# Shaping a minibinder against a SpoIIAA-like protein

The target is a SpoIIAA-like protein from Maricaulis: MSKSGWVIHGSRKVAELDFGADTTMLNLRHAIAELPGMPGWARDFDMLLVISDEASLESFTMEAMQAHQVFMRTWNERYRQGHSPKTALVCASDLKRIIPELWSAMTREGWKTQIGIFTNRAEALEWLAGPD

The starting design is a 65-residue minibinder: QNLVVNWPPAEGATPEDNKKYYKFLKWWLKKLKRLLPVAEDKEKGVILWIIDWVEEKIKELEAKQ

Folding the sequences together gives this model.
């Protein structure tokens, strides 16, 4: 009974996370920190992150986003070495989608990971399955 | 409807890639300003700092032209 919220799709090579209304910057960071210990995950797995319509924007302060950027840079160096898997961000809400949009813009420089933003899960999975 | 936003790294980006990113920032700034009045009070601070960030990025890109 893991509280991480990860679903590891071994055949698709995708790690999926959806905290629903409990989506916060700290919960995302904590879950990502736990991911390398999850059974069935490997360093070439794509990431699928779902941002609920019910998530509050409140936790995504400048300081939190900048700290997460530093965390992810270190995390990627440690756990992804030699791999650049895709990250898909799914968010149906036009308002809440500003966070995935911000993240894609903030990480553009110096990052090898491709980021896609989608309004539904099926489109995100299709993109993840496509060629690099 | 699928909104694919997929930014190549700035290193190695073509002039066309940078133009697409610039157009995104301009579009996104308009979206942020439209969303600000309808956001809950506790969320407005986040939108305001993102607006500031986007305006600064736009200025940086325009200065390079």
């Amino acid at each position: 009974m893991s509280k991480s919220g990860w679903v590891i799709h071994g055949s698709r090579k995708v790690a999926e996370l959806d905290f629903g209304a409990d989506t916060t910057m700290l919960n995302l960071r904590h879950a990502i920190a736990e991911l390398p210990g999850m059974p069935g995950w490997a360093r070439d797995f794509d990431m699928l992150l779902v941002i609920s319509d019910e998530a509050s924007l409140e936790s995504f302060t400048m300081e939190a986003m900048q700290a997460h950027q530093v965390f992810m840079r270190t995390w990627n160096e440690r756990y992804r070495q030699g791999h650049s898997p895709k990250t898909a961000l799914v968010c149906a809400s036009d308002l809440k989608r500003i966070i995935p949009e911000l993240w894609s813009a903030m990480t553009r420089e110096g990052w090898k990971t491709q980021i896609g933003i989608f309004t539904n899960r099926a489109e995100a999975l299709e993109w993840l399955a496509g060629p690099d | 409807q699928n909104l694919v936003v997929n930014w190549p790294p700035a290193e190695g980006a073509t002039p066309e890639d940078n133009k697409k990113y610039y157009k995104f920032l301009k579009w996104w700034l308009k979206k942020l300003k439209r969303l600000l009045p309808v956001a809950e009070d506790k969320e407005k601070g986040v939108i305001l700092w993102i607006i500031d960030w986007v305006e600064e990025k736009i200025k940086e890109l325009e200065a390079k032209q």

The site centres on a helical stretch of the target, where hydrophobic Leu95, Ile98, Leu102, Ala105 and Met106 lie among charged Asp94, Glu101 and Arg108. The binder lays two helices over it, the second also reaching target residues Leu57 to Met65, while its N-terminus extends to target Phe118 and Glu123. All structures and effects on binding described here are computed rather than measured, and may be mistaken. Each round mutates the incumbent, the best binder so far.

## The near end of the second helix

Round 1 changes glutamate 43 to phenylalanine, and the design is far less likely to bind, by the model. The glutamate hydrogen-bonds to the backbone of target Leu57 and forms a salt bridge with target Lys96. The ring rests against target Leu57 and Leu95 but makes neither polar interaction, and binder Trp49 loses its hydrogen bond to target Phe60. A bulky, nonpolar group here may disturb how the helix is seated.

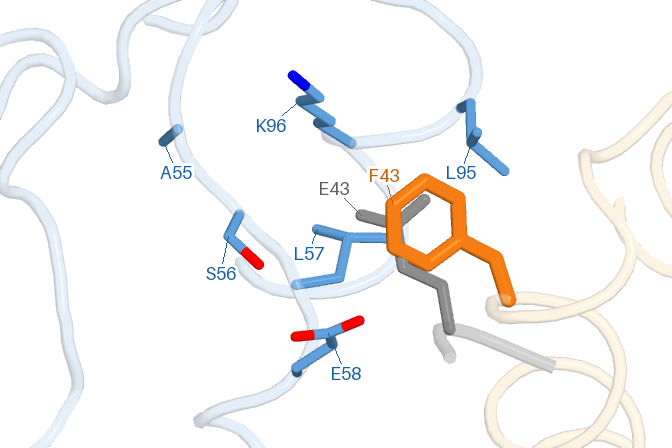
Glutamate 43 (gray) to phenylalanine (orange), with target residues including Leu57, Leu95 and Lys96 in blue. Dashes in these pictures mark polar contacts in a single prediction; only those that persist from model to model count as bonds in the text.

In round 2, glutamate 43 to aspartate is predicted to be harmless, without displacing the incumbent. The shorter acid keeps the hydrogen bond and packing with target Leu57 but gives up the salt bridge to target Lys96, which therefore seems dispensable.

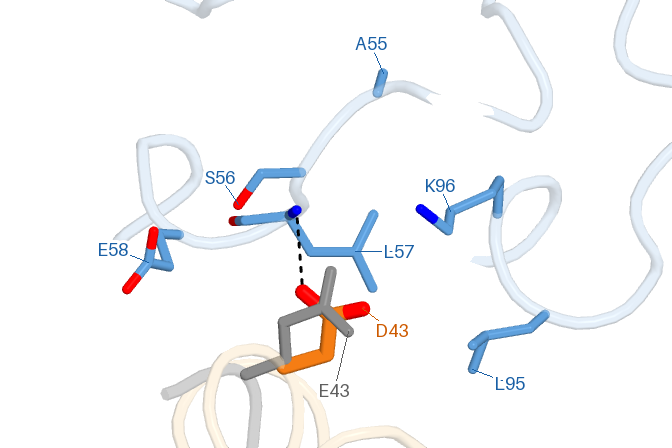
Glutamate 43 to aspartate, beside target Leu57 and Lys96.

## The N-terminal segment and the first helix

Round 3 combines asparagine 2 to aspartate, asparagine 18 to histidine and phenylalanine 24 to leucine, a set predicted to be very harmful. In the incumbent, Asn2 hydrogen-bonds to target Glu123, Asn18 does so to target Arg108, and Phe24 grazes target Glu101. The variant cannot be placed reliably on the target, so its contacts are unknown. Repulsion between the new aspartate and target Glu123 is one possible cause.

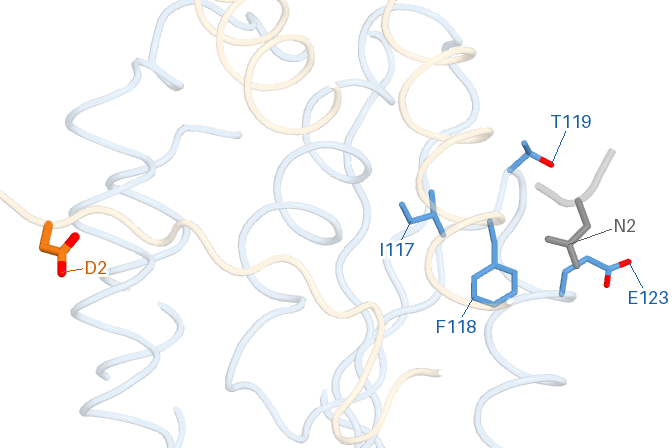
Asparagine 2 to aspartate, overlaid on the incumbent's pose near target Phe118, Thr119 and Glu123.

Tryptophan 7 to isoleucine, in round 4, leaves predicted binding about the same and is not kept. The tryptophan lies against target Arg108, whereas isoleucine also reaches target Ser104 and Ala105. Backbone hydrogen bonds appear with target Ile117, but losses along both binder helices may offset them.

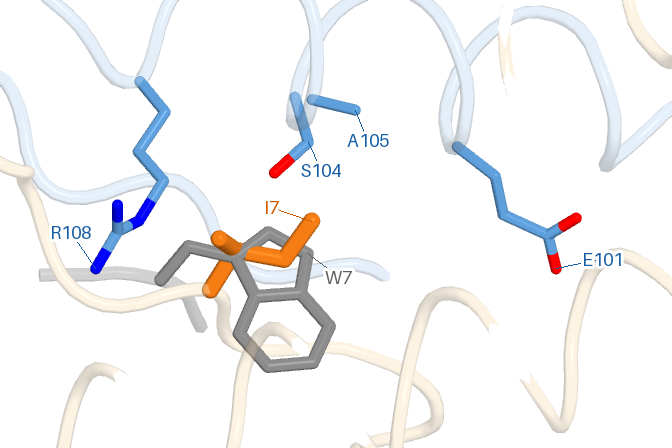
Tryptophan 7 to isoleucine, with target Ser104, Ala105 and Arg108.

Round 5 takes asparagine 2 to tryptophan, asparagine 6 to tryptophan and leucine 35 to methionine; the model finds the result less likely to bind. Binder Trp6 turns a marginal contact into packing along target Lys112 to Gln114, with a backbone bond to target Ile115. Binder Met35 touches target Asp94 as well as Leu95. Position 2, however, loses its hydrogen bond to target Glu123 and most of its contact with target Phe118, which may outweigh those gains.

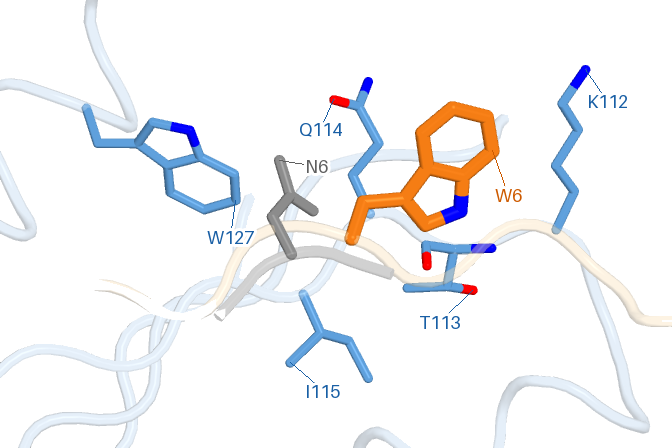
Asparagine 6 to tryptophan, alongside target Lys112 to Ile115.

In round 6, proline 9 to threonine is predicted to be helpful, and the variant becomes the incumbent. Either residue only brushes target Arg108, so direct contact does not explain the gain. Binder Asn2 adds a hydrogen bond to the backbone of target Thr119, and binder Asn6 settles against target Gln114. Removing the proline ring perhaps lets the segment adjust.

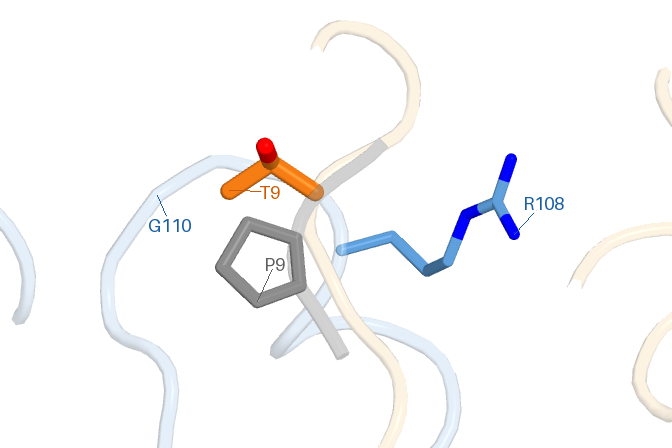
Proline 9 to threonine near target Arg108 and Gly110, with the earlier binder overlaid on the new pose.

Round 7 brings proline 8 to alanine, alanine 10 to proline and tryptophan 28 to phenylalanine. By the model this design is more likely to bind, and all three mutations join Thr9 in the incumbent. Binder Ala8 makes a backbone hydrogen bond to target Arg108, which the proline only skims in the previous incumbent. Binder Pro10 fits against target Arg108 and Glu109, where alanine makes little contact.

Binder Phe28 gives up the tryptophan's hydrogen bond to target Glu101 and its contact with Ala105, but still covers target Glu101 and Leu102 and adds Ile98, a suitable partner for a nonpolar ring. Meanwhile binder Glu43 loses both polar interactions, suggesting that their loss alone does not explain round 1. No single mutation can be credited with the gain.

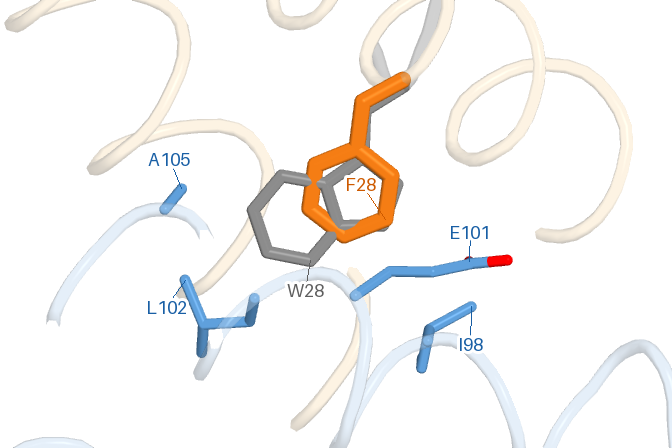
Tryptophan 28 to phenylalanine, with target Ile98, Glu101, Leu102 and Ala105.

## The hydrophobic centre and its borders

Round 8, lysine 42 to arginine, is predicted to be neutral, and lysine stays. Both side chains lie against target Glu58, and arginine adds a salt bridge. Such pairs often yield little when water competes for the charges, as it may here.

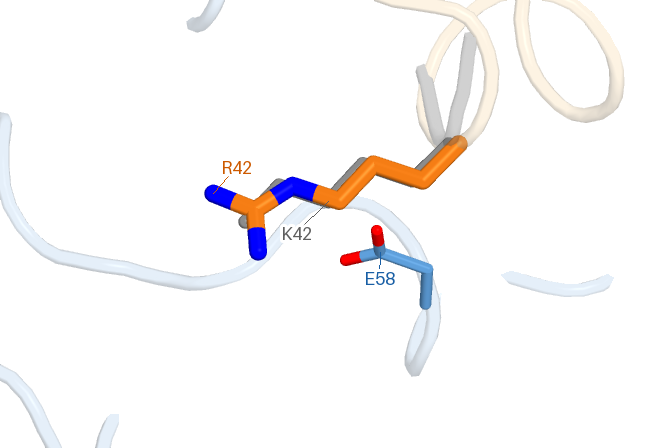
Lysine 42 to arginine, next to target Glu58.

Leucine 25 to phenylalanine, phenylalanine 28 to asparagine and arginine 34 to glutamate make up round 9, which is much less likely to bind in the model. Binder Phe25 gains packing on target Leu102 and Ala105, but binder Asn28 retains only target Leu102, leaving Ile98 and Glu101. The charge reversal at position 34 removes a salt bridge to target Asp94. A small amide is plausibly poor cover for this largely hydrophobic patch, though its effect is not isolated.

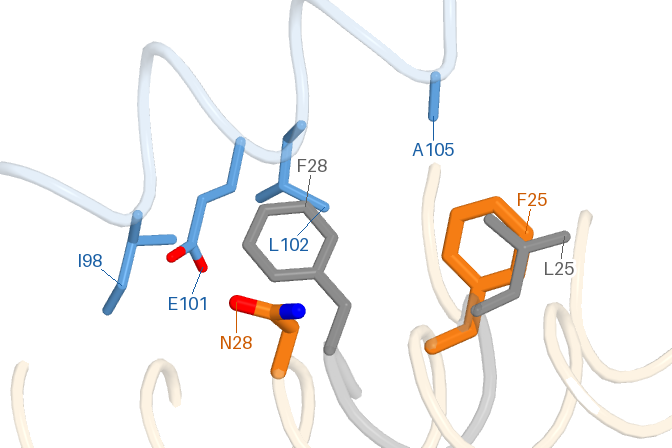
Phenylalanine 28 to asparagine and leucine 25 to phenylalanine, facing target Ile98, Glu101, Leu102 and Ala105.

Round 10 changes leucine 3 to phenylalanine, asparagine 6 to glutamate and tryptophan 7 to serine, with a harmful predicted effect. Binder Phe3 keeps the backbone pairing with target Ile117 but loses the packing, and binder Glu6 loses the hydrogen bonds to target Lys112. Binder Ser7 trades a bond to target Ser104 for bonds to target Thr107, Trp111 and Thr113, while binder Ala8 and Pro10 let go of target Arg108. The new bonds apparently fail to repay these losses.

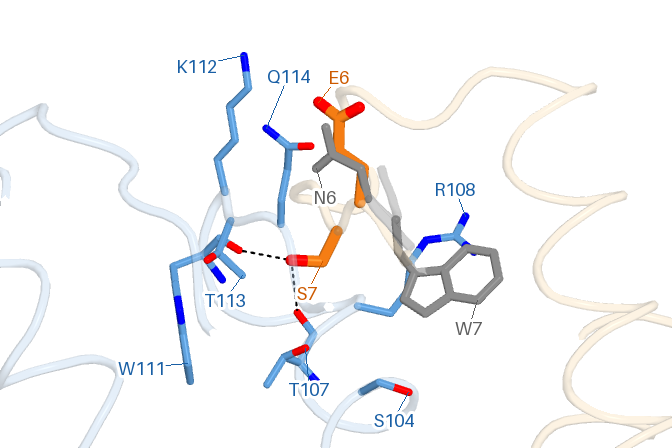
Tryptophan 7 to serine and asparagine 6 to glutamate, among target Ser104, Arg108 and Trp111 to Gln114.

In round 11, lysine 31 to glutamate, valine 46 to glutamate and tryptophan 49 to isoleucine are together predicted to be severely harmful. Position 31 loses its salt bridges to target Asp94 and Glu101, position 46 moves from target Leu57 to Thr61 and Met62, and the binder shifts on the target. Binder Trp49 spans target Thr61, Met62, Met65 and Leu102 and hydrogen-bonds to the Phe60 backbone; isoleucine, smaller and lacking a side-chain donor, reaches only Met62. Lost hydrophobic cover with a new charge beside it could account for the decline.

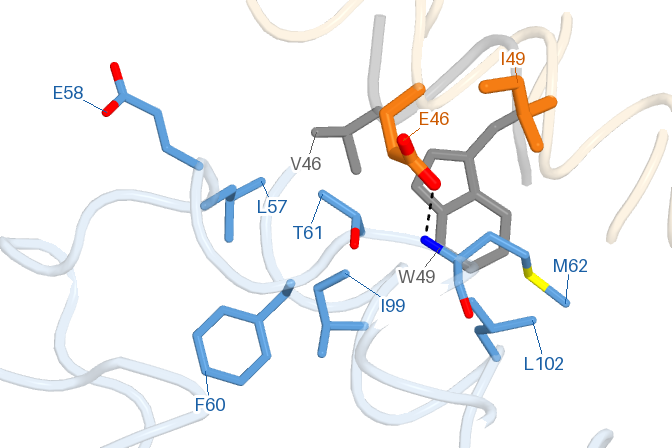
Tryptophan 49 to isoleucine and valine 46 to glutamate, with target Leu57, Phe60, Thr61, Met62 and Leu102.

Lysine 57 to arginine makes no clear predicted difference in round 12, and the incumbent stands. The lysine's salt bridge with target Glu109 fades to a glancing contact, so this pair probably contributes little.

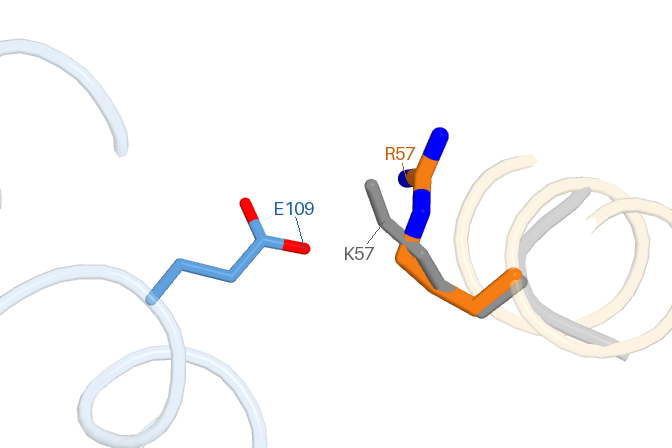
Lysine 57 to arginine, near target Glu109.

Round 13 introduces leucine 25 to tryptophan, leucine 32 to methionine and isoleucine 47 to threonine, and the modelled likelihood of binding falls. Binder Trp25 gains contact with target Leu102 and Ala105, binder Met32 stays on target Ile98, and the smaller, polar Thr47 largely withdraws from target Leu95. Binder Phe24 and Trp27 also leave target Glu101. Crowding at position 25 or poorer filling at 47 could be responsible.

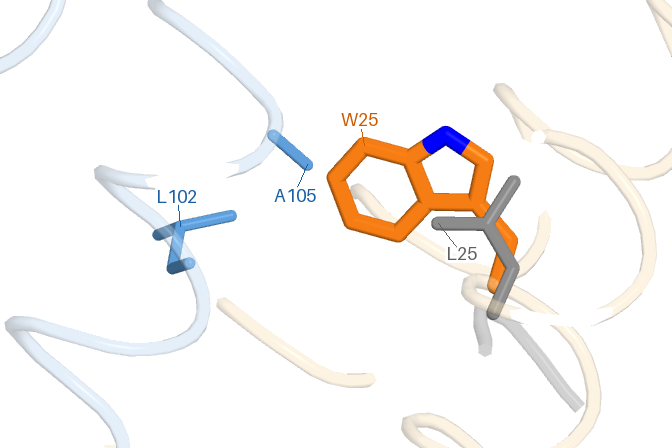
Leucine 25 to tryptophan, opposite target Leu102 and Ala105.

## The strand, the acidic rim and the central helix

Round 14 combines valine 5 to serine, glutamate 43 to proline and isoleucine 47 to leucine, and is predicted to be harmful. Binder Ser5 keeps the backbone pairing with target Ile115 and adds a hydrogen bond to target Ser104. Binder Pro43 scarcely reaches target Leu57 and Leu95, where the glutamate rests, and position 47 exchanges target Leu95 for Ile98. Serine favors strands less than valine does, and proline constrains a helical backbone, so either may contribute.

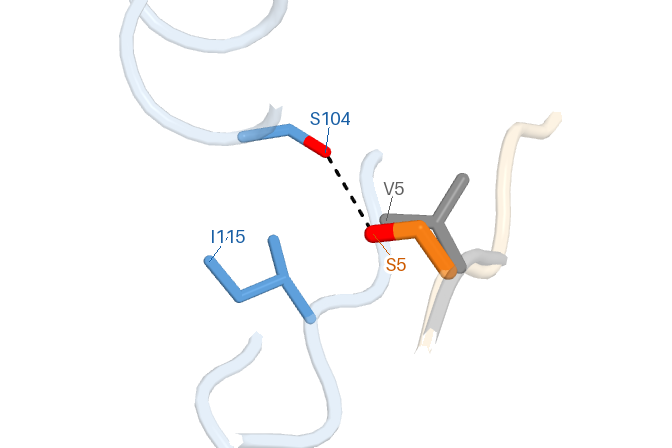
Valine 5 to serine, with target Ser104 and Ile115.

In round 15, lysine 31 to glutamate alone is harmless by the model, though not adopted. The salt bridges to target Asp94 and Glu101 disappear, and no lasting contact replaces them. They thus appear unnecessary, and the decline in round 11 more probably involves position 46, position 49 or both.

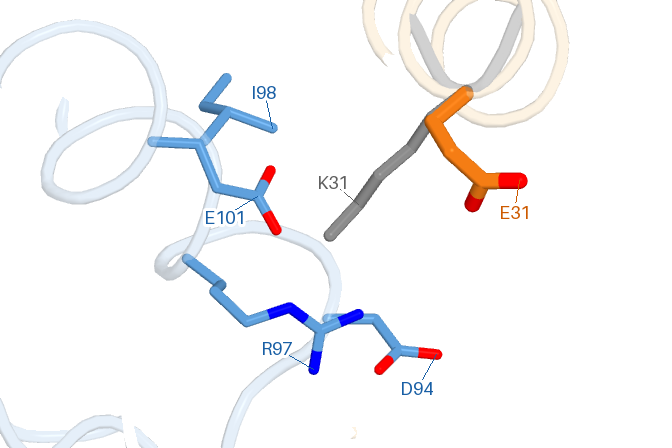
Lysine 31 to glutamate, near target Asp94, Arg97 and Glu101.

With lysine 42 to alanine, round 16 is about as likely to bind as the incumbent, by the model, and the lysine is retained. Packing against target Glu58 nearly vanishes. Together with round 8, this suggests that neither length nor positive charge matters much here.

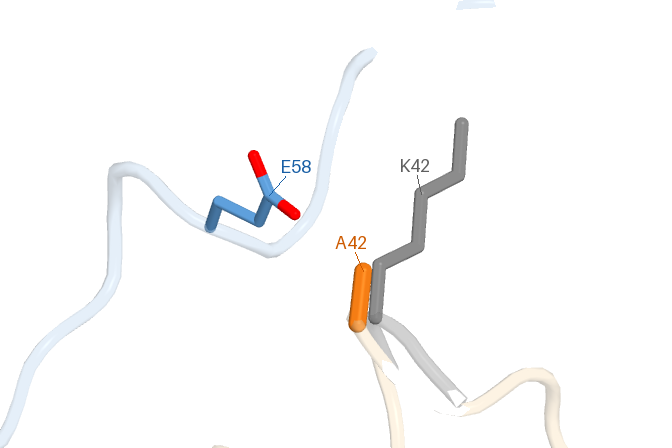
Lysine 42 to alanine, beside target Glu58.

Round 17 changes phenylalanine 28 to tyrosine, with no appreciable predicted effect, so phenylalanine remains. The ring still covers target Ile98, Glu101 and Leu102, and tyrosine adds hydrogen bonds to the target backbone at Ile98 and Leu102, while binder Ile47 loses target Leu95. The shared aromatic packing seems to matter more than the hydroxyl.

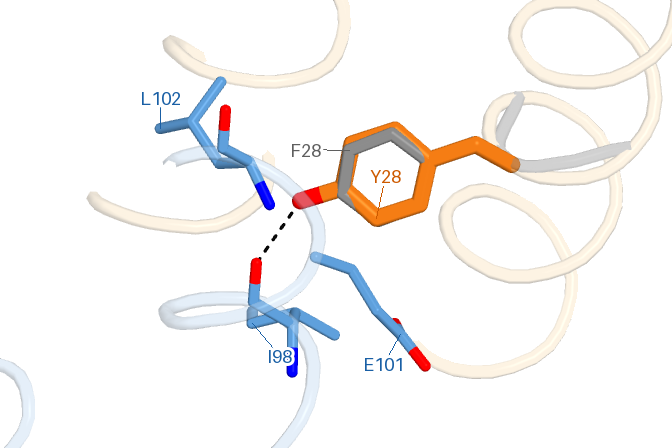
Phenylalanine 28 to tyrosine, against target Ile98, Glu101 and Leu102.

## The interface as a whole

The best design overall comes from round 7: QNLVVNWATPEGATPEDNKKYYKFLKWFLKKLKRLLPVAEDKEKGVILWIIDWVEEKIKELEAKQ

It carries proline 8 to alanine, proline 9 to threonine, alanine 10 to proline and tryptophan 28 to phenylalanine. By the model it is far more likely to bind than the starting design, and its interface is predicted with confidence.

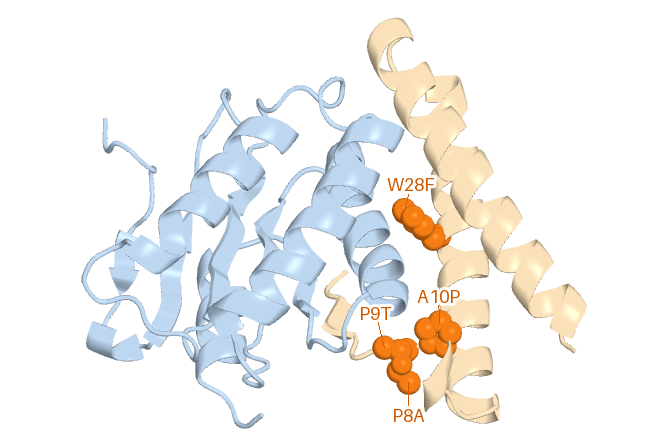
The final complex, with the target pale blue, the binder pale orange and the side chains that differ from the start as orange spheres.

The predictions favor a binder that covers target Ile98, Leu102 and their neighbours with hydrophobic side chains: phenylalanine or tyrosine at position 28, supported by binder Val46, Ile47 and Trp49, although those three are changed only in combinations. Binder Ile50 and Trp53 share this surface but are untested. The predictions also favor an N-terminal strand paired with target Ile115 and Ile117, an asparagine at position 2 facing target Glu123, and an Ala8, Thr9, Pro10 loop beside target Arg108. Position 7 accepts tryptophan or isoleucine, and position 43 either acid.

Salt bridges from binder positions 31, 42 and 57 appear individually optional. The clearest thing to avoid is phenylalanine at 43. The combined mutations also argue, less directly, against a small polar residue at 28, a charge at 46, a smaller side chain at 49 and a large aromatic at 25.